The target was a bacterial DNA alkylation repair enzyme.

Target sequence: MKRTGFVLMVQYVVHHKKAPDAKCLEFLQRIEEEASDQRNFVKKATNWCLRQIGKRNKHLHPIAIECAERIARQESSSAKWIAADALREFRSEGVLRRLFT

Starting nanobody, numbered sequentially along its chain: QVQLQQSGGGLVQAGGSLRLSCAASGRTFSTYTMGWFRQAPGKEREFVGGINWRTGSTTYADSVRGRFTISRDDAKATVYLQMNSLKPEDTAVYYCATTLLTRVTSDEALYYIWGQGTQVTVSS

Here is the predicted structure of the unmutated complex.
């Protein structure tokens, strides 16, 4: 049940490029809750969803960074990997030029 | 949300010194790269210098190298621009700005949060 709802959320975000910002903010909260799940497919899906939200627009970008920074402080290797990978992308020149130029 | 609050400008005679401050709030400051820009009347904004928060590495425009020094105080989440040997051509509004790049850049388009600006006037 919880996992099925999480997977559907990930699929929605990935395939719904125009999802309302408010929905993406709800998903960031769920992402933070699931970040400590060490199962590889959950870890990868969580990271993917986080990256998609943070690259959506310039409003969501700094919020997703703050979310990733909180995830990085969790005591979980999956959480640390999810956050480090997302933050590296969020700080890349390509993403920043697309969102802010 | 990060906000940048500037202070420290004013009027000074040529050869004098000023220190500008740029205080950040709202998040972990150590994850940003900070730049200083200036805009003289009727001119385009130009890069002055910058600092990488993580490494402390600094970069300067040629026009200010050796005269200006950028430093930081992590406890106060504040970056400083120490301006020495000031010249009348240094007269401008000075802006601090932040980028999420992991390196300093002179490309102002990549800076997305800007301070309000501080006037520096250097009289002869």

All structures and binding outcomes here are predictions drawn from computer models of the interface, not measurements.

## Variant 1: T102V

T102V, in the binder's CDR3 loop, left predicted binding about the same. Threonine had only grazed target R91, whereas valine, with a methyl group in place of the hydroxyl, packed against it. The closer contact brought no clear benefit, and T102 stayed.

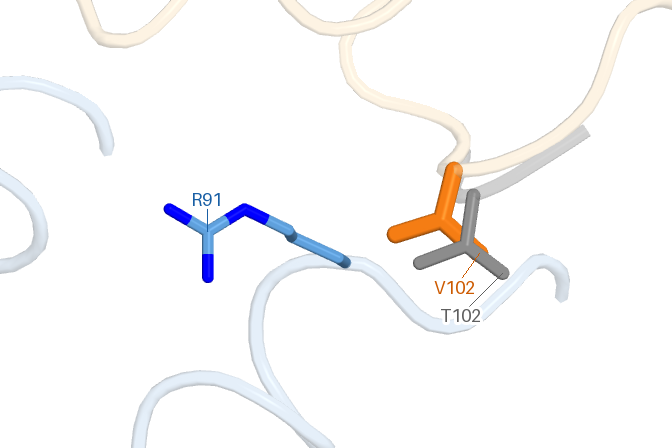
T102V beside target R91, with the old side chain in gray, the new one in orange and the target in blue. These views use one predicted model apiece and draw its polar contacts as dashes; the text follows the consensus of the predictions, so the two can differ.

## Variant 2: L100K

L100K in CDR3 gave a predicted loss and was dropped. Leucine had rested against target I65, R91 and L96, but with lysine the binder could not be placed reliably. A positive charge probably suited neither the hydrophobic side chains nor the arginine.

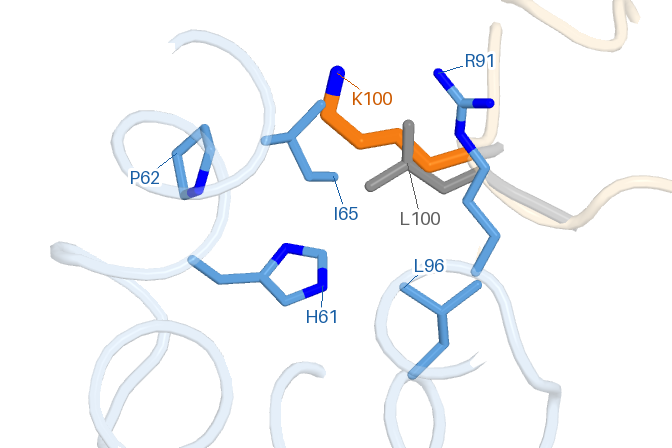
L100K near target H61, P62, I65, R91 and L96.

## Variant 3: L110I

A predicted loss followed L110I in CDR3, so leucine remained. It had packed against target E93, L96 and R97, while the isoleucine variant had no dependable binding orientation. Since the two residues are similarly hydrophobic, shape was the likelier cause.

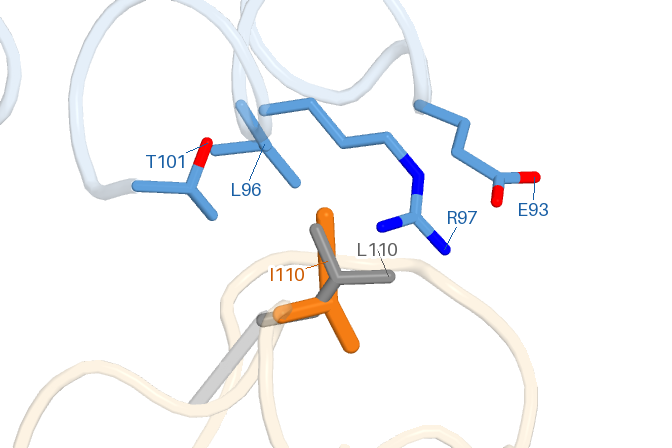
L110I with target E93, L96, R97 and T101.

## Variant 4: Y112M

Predicted binding was essentially unchanged by Y112M in CDR3, which was not kept. Tyrosine and methionine both lay against target F100, suggesting that this contact did not require an aromatic ring on the binder.

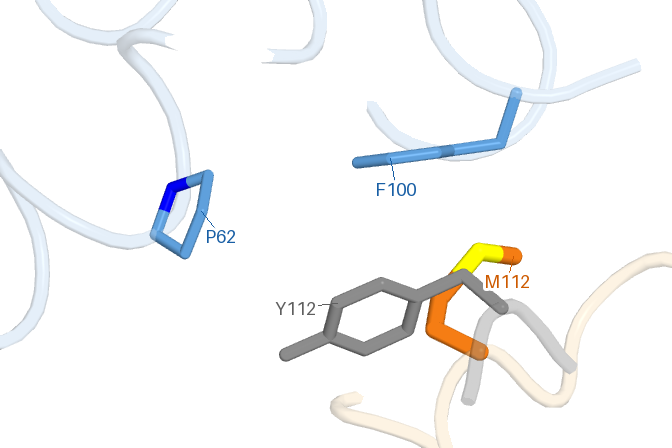
Y112M beside target P62 and F100.

## Variant 5: G26Y/D107L

Combining G26Y in CDR1 with D107L in CDR3 produced a predicted loss, and both were discarded. Binder G26 had brushed target E66, and binder D107 had formed a salt bridge with target R97. The new complex was too uncertain to interpret, so either added bulk or the missing charge could have been responsible.

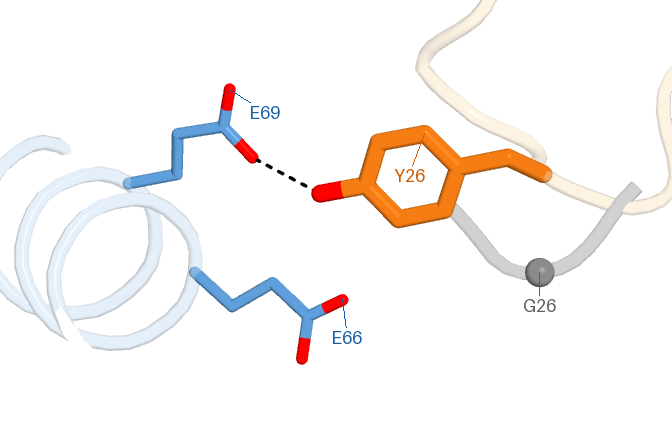
G26Y near target E66 and E69.

## Variant 6: T31I/W53H

T31I/W53H brought a predicted gain and became the best design so far. In CDR1, T31 had only skimmed target E69 and R91. The larger, nonpolar isoleucine packed against target P62, I65 and E66, and its backbone hydrogen-bonded to R91. In CDR2, W53 had lacked a steady partner, whereas the smaller histidine leaned on target R91.

The binder also shifted: its T28 gained packing and a hydrogen bond with target E66, and its L100 backbone bonded to target R91. Both new side chains plausibly fitted better, but their contributions could not be separated.

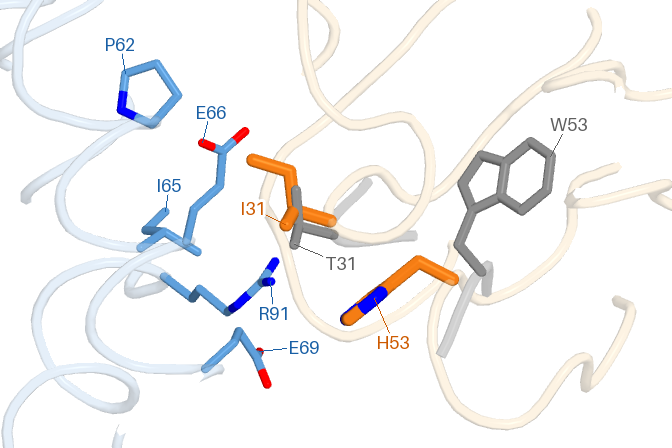
T31I/W53H with target P62, I65, E66, E69 and R91, the old binder overlaid on the new pose.

## Variant 7: T33N/Y112D

T33N/Y112D yielded a predicted gain, and both changes were carried forward. Binder position 33, in CDR1, made no steady target contact before or after. Binder Y112 had by now been resting on target L96, F100 and T101. Aspartate retained the F100 contact and added a salt bridge to target K58, a plausible source of the gain, although this pair alone could not establish that.

Elsewhere, binder L100 exchanged target L96 and F100 for P62, and the backbones of binder T102 and target R91 formed a hydrogen bond.

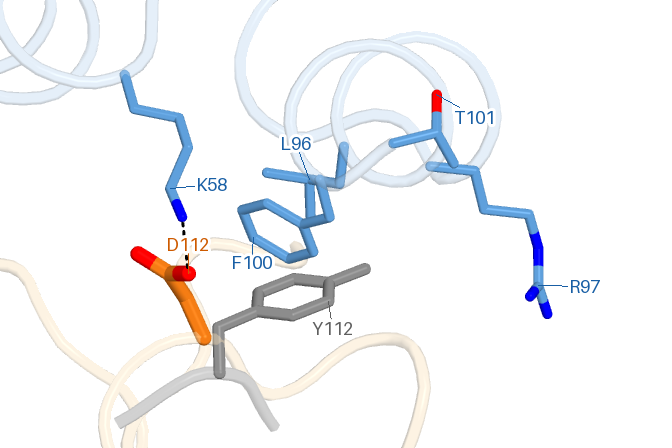
Y112D among target K58, L96, R97, F100 and T101.

## Variant 8: L110V

L110V caused a large predicted loss and was rejected. Leucine had lain against target E93 and R97, but valine left the binder's placement unresolved. Like isoleucine, valine branches next to the backbone, and it is also shorter, so it probably could not reproduce leucine's fit.

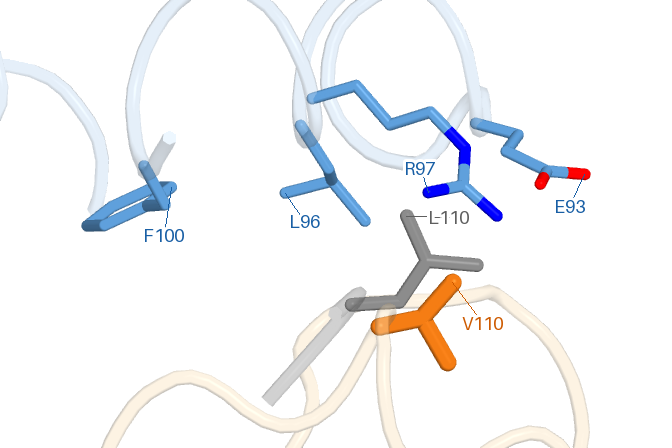
L110V near target E93, L96, R97 and F100.

## Variant 9: D112Y

Restoring tyrosine through D112Y led to a large predicted loss. Contact with target F100 survived, but the salt bridge to target K58 disappeared. Binder T28 also lost its hydrogen bonds to target E66, and binder I31 left target P62. New contacts, including a salt bridge from binder R103 to target E93, did not compensate. With N33 held constant, this reversal isolated the value of D112, which stayed.

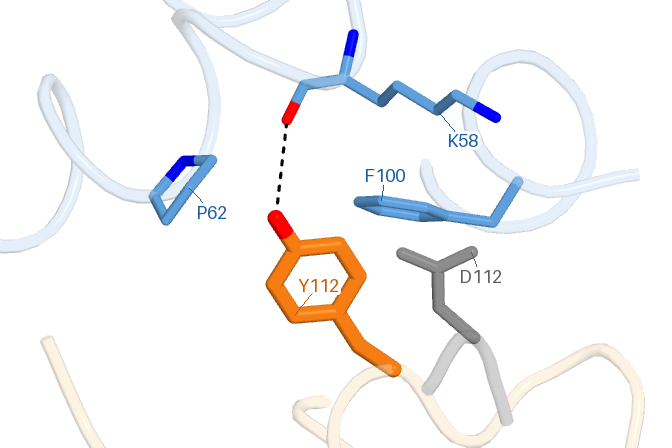
D112Y with target K58, P62 and F100.

## Variant 10: T102E

With T102E came a predicted gain, making this the best design so far. Threonine and glutamate made the same backbone hydrogen bond with the backbone of target R91, so the contacts did not explain the result. A longer-range attraction between glutamate and that arginine was one possibility.

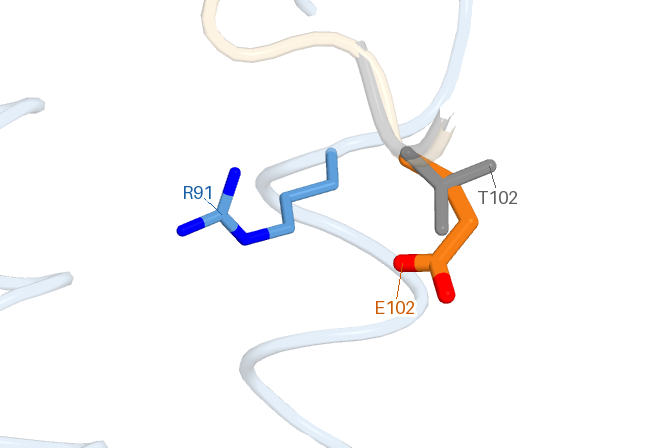
T102E beside target R91.

## Variant 11: L110R

L110R was set aside after a large predicted loss. Arginine kept contact with target E93 and formed a salt bridge to it, but gave up leucine's packing on target R97, whose positive charge may have repelled it. Hydrogen bonds from binder T28 to target E66 and from binder E102 to target R91 were also lost. The new salt bridge apparently could not repay the disruption.

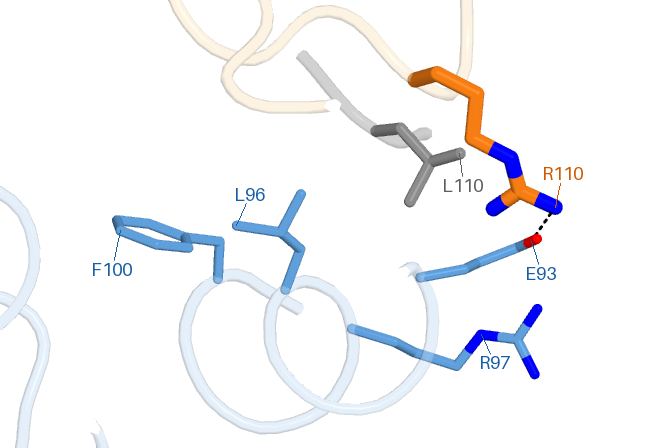
L110R among target E93, L96, R97 and F100.

## Variant 12: L100I/L110A

A large predicted loss accompanied L100I/L110A, and both leucines were retained. Binder L100 had packed on target P62 and I65, and binder L110 on target E93 and R97. No reliable complex emerged. Alanine's small size could have explained this, given the earlier losses at position 110, so the effect of L100I remained unknown.

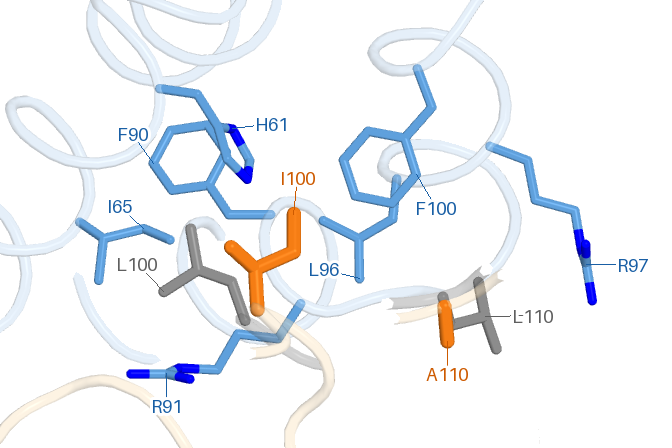
L100I/L110A overlaid on the earlier pose, with target residues including I65, R91, L96 and R97.

## Variant 13: T99W/L100M

The CDR3 pair T99W/L100M gave a large predicted loss and was not adopted. Binder T99 had lightly touched target L96, next to the well-packed binder L100. The variant's contacts could not be assigned with confidence. Tryptophan may have crowded the loop, or flexible methionine may have packed less well than leucine.

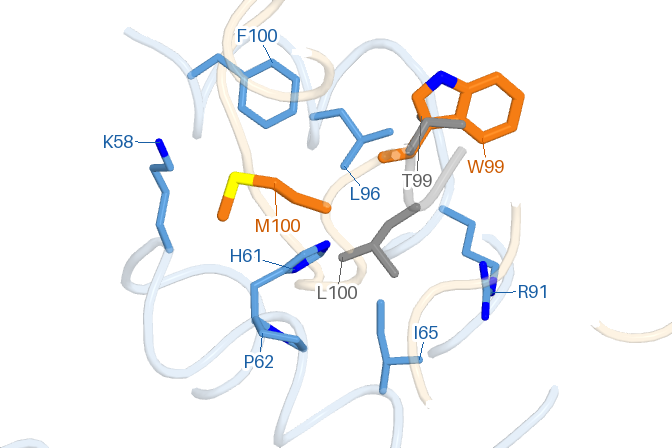
T99W/L100M overlaid on the earlier pose, with target residues including P62, I65, R91 and L96.

## Variant 14: D112L

For D112L, the result was a large predicted loss, so aspartate stayed. Leucine still touched target F100 but could not form the salt bridge with target K58. The binder shifted, and its I31 came away from target P62 and I65. As with the return to tyrosine, this suggested that the salt bridge helped position the whole binder.

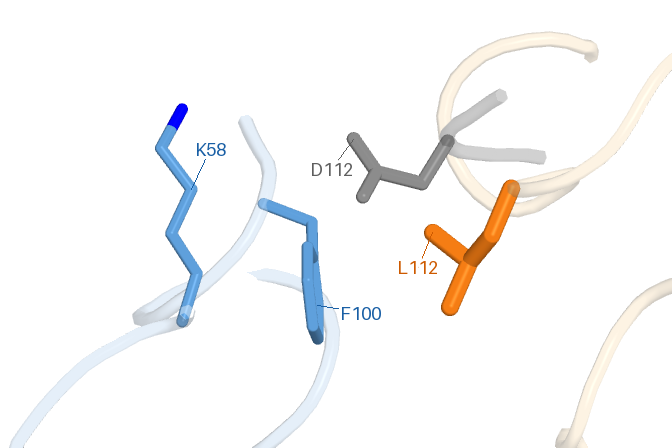
D112L beside target K58 and F100.

## Variant 15: T99L/L101K

T99L/L101K, both in CDR3, incurred a large predicted loss and was dropped. Binder L101 had packed against target E93 and L96, with binder T99 just reaching the latter. Although lysine might have paired with E93, no trustworthy arrangement was found. Charge beside the hydrophobic L96 or extra bulk at position 99 may have interfered.

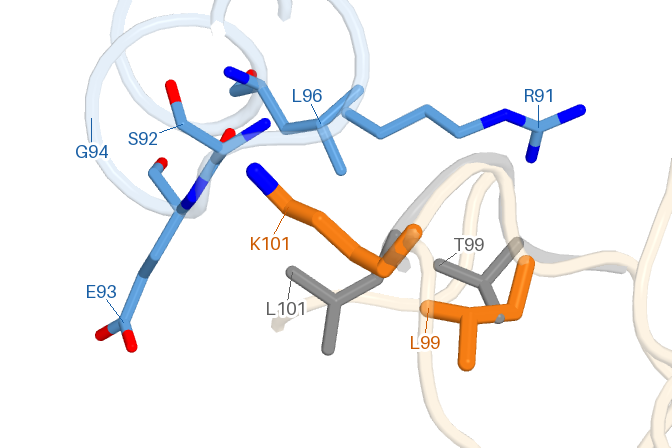
T99L/L101K overlaid on the earlier pose, near target R91, S92, E93, G94 and L96.

## Variant 16: I31L/Y111D

I31L in CDR1 and Y111D in CDR3 together produced a large predicted loss, and neither was kept. Binder I31 had fitted against target P62, I65 and E66, while binder Y111 had scarcely met target F100. The new binding orientation was uncertain. Altered branching at position 31 and the exchange of a ring for a charge at 111 were both possible causes.

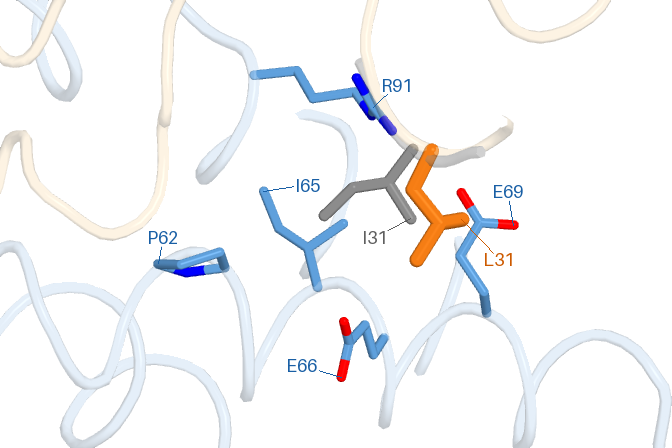
I31L overlaid on the earlier pose, with target P62, I65, E66, E69 and R91.

## Variant 17: H53E

H53E resulted in a large predicted loss, leaving histidine in place. Histidine had packed on target R91 and hydrogen-bonded to it, whereas glutamate made no steady target contact despite its complementary charge. The binder moved, losing CDR1 contacts with target P62 and E66. The ring's fit seemed to matter more here than opposite charge.

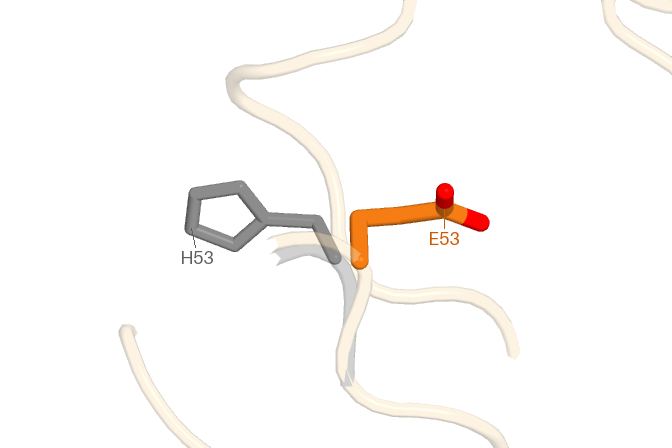
H53E with the old binder overlaid on the new pose and no target residue close enough to be drawn.

## Variant 18: Y32I/D112K

Y32I/D112K showed a large predicted loss and was discarded. In CDR1, isoleucine lost the faint contact that Y32 had made with target P62. Binder K112 still reached target F100, but the salt bridge to target K58 was gone and the binder shifted. Repulsion between the lysines was plausible, though Y32I may also have contributed.

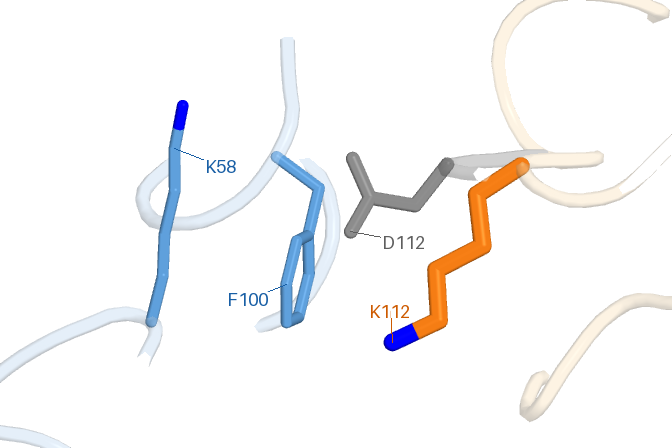
D112K beside target K58 and F100.

## The final design

The best design overall was variant 10, which carried T31I/T33N/W53H/T102E/Y112D. It had a confidently modelled interface and a large predicted gain over the starting nanobody.

Final sequence: QVQLQQSGGGLVQAGGSLRLSCAASGRTFSIYNMGWFRQAPGKEREFVGGINHRTGSTTYADSVRGRFTISRDDAKATVYLQMNSLKPEDTAVYYCATTLLERVTSDEALYDIWGQGTQVTVSS

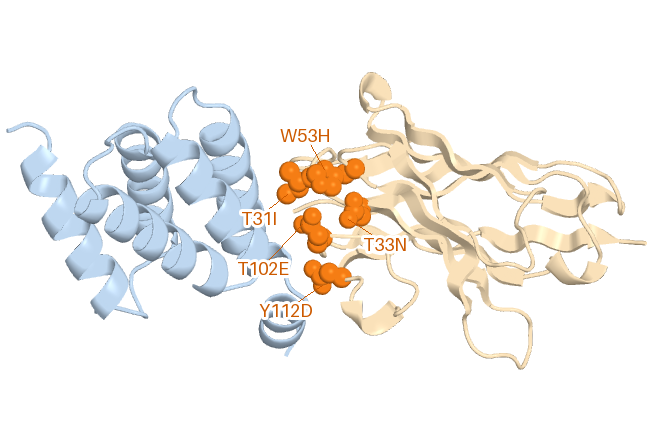
The final complex, with the target in pale blue, the binder in pale orange and the changed side chains as orange spheres.

## What the target wanted from a binder

The predictions favored closely fitting nonpolar side chains against the target's helices: binder I31 and L100 on target P62 and I65, binder L101 on target E93 and L96, and binder L110 on target E93 and R97.

Around these, they favored well-placed polar partners, most clearly an aspartate at binder position 112 for target K58 and a histidine at 53 for target R91. Glutamate was preferred at 102, although its modelled contact used only the backbone. Binder R27 and T28 engaged target E66, and binder D107 paired with target R97, but none of these was changed alone.

The predictions disfavored lysine at 100, glutamate at 53, giving up the aspartate at 112, and every replacement tried for L110. Neither similar hydrophobicity nor complementary charge was enough to make a change safe, and losses at one position often came with lost contacts in another loop.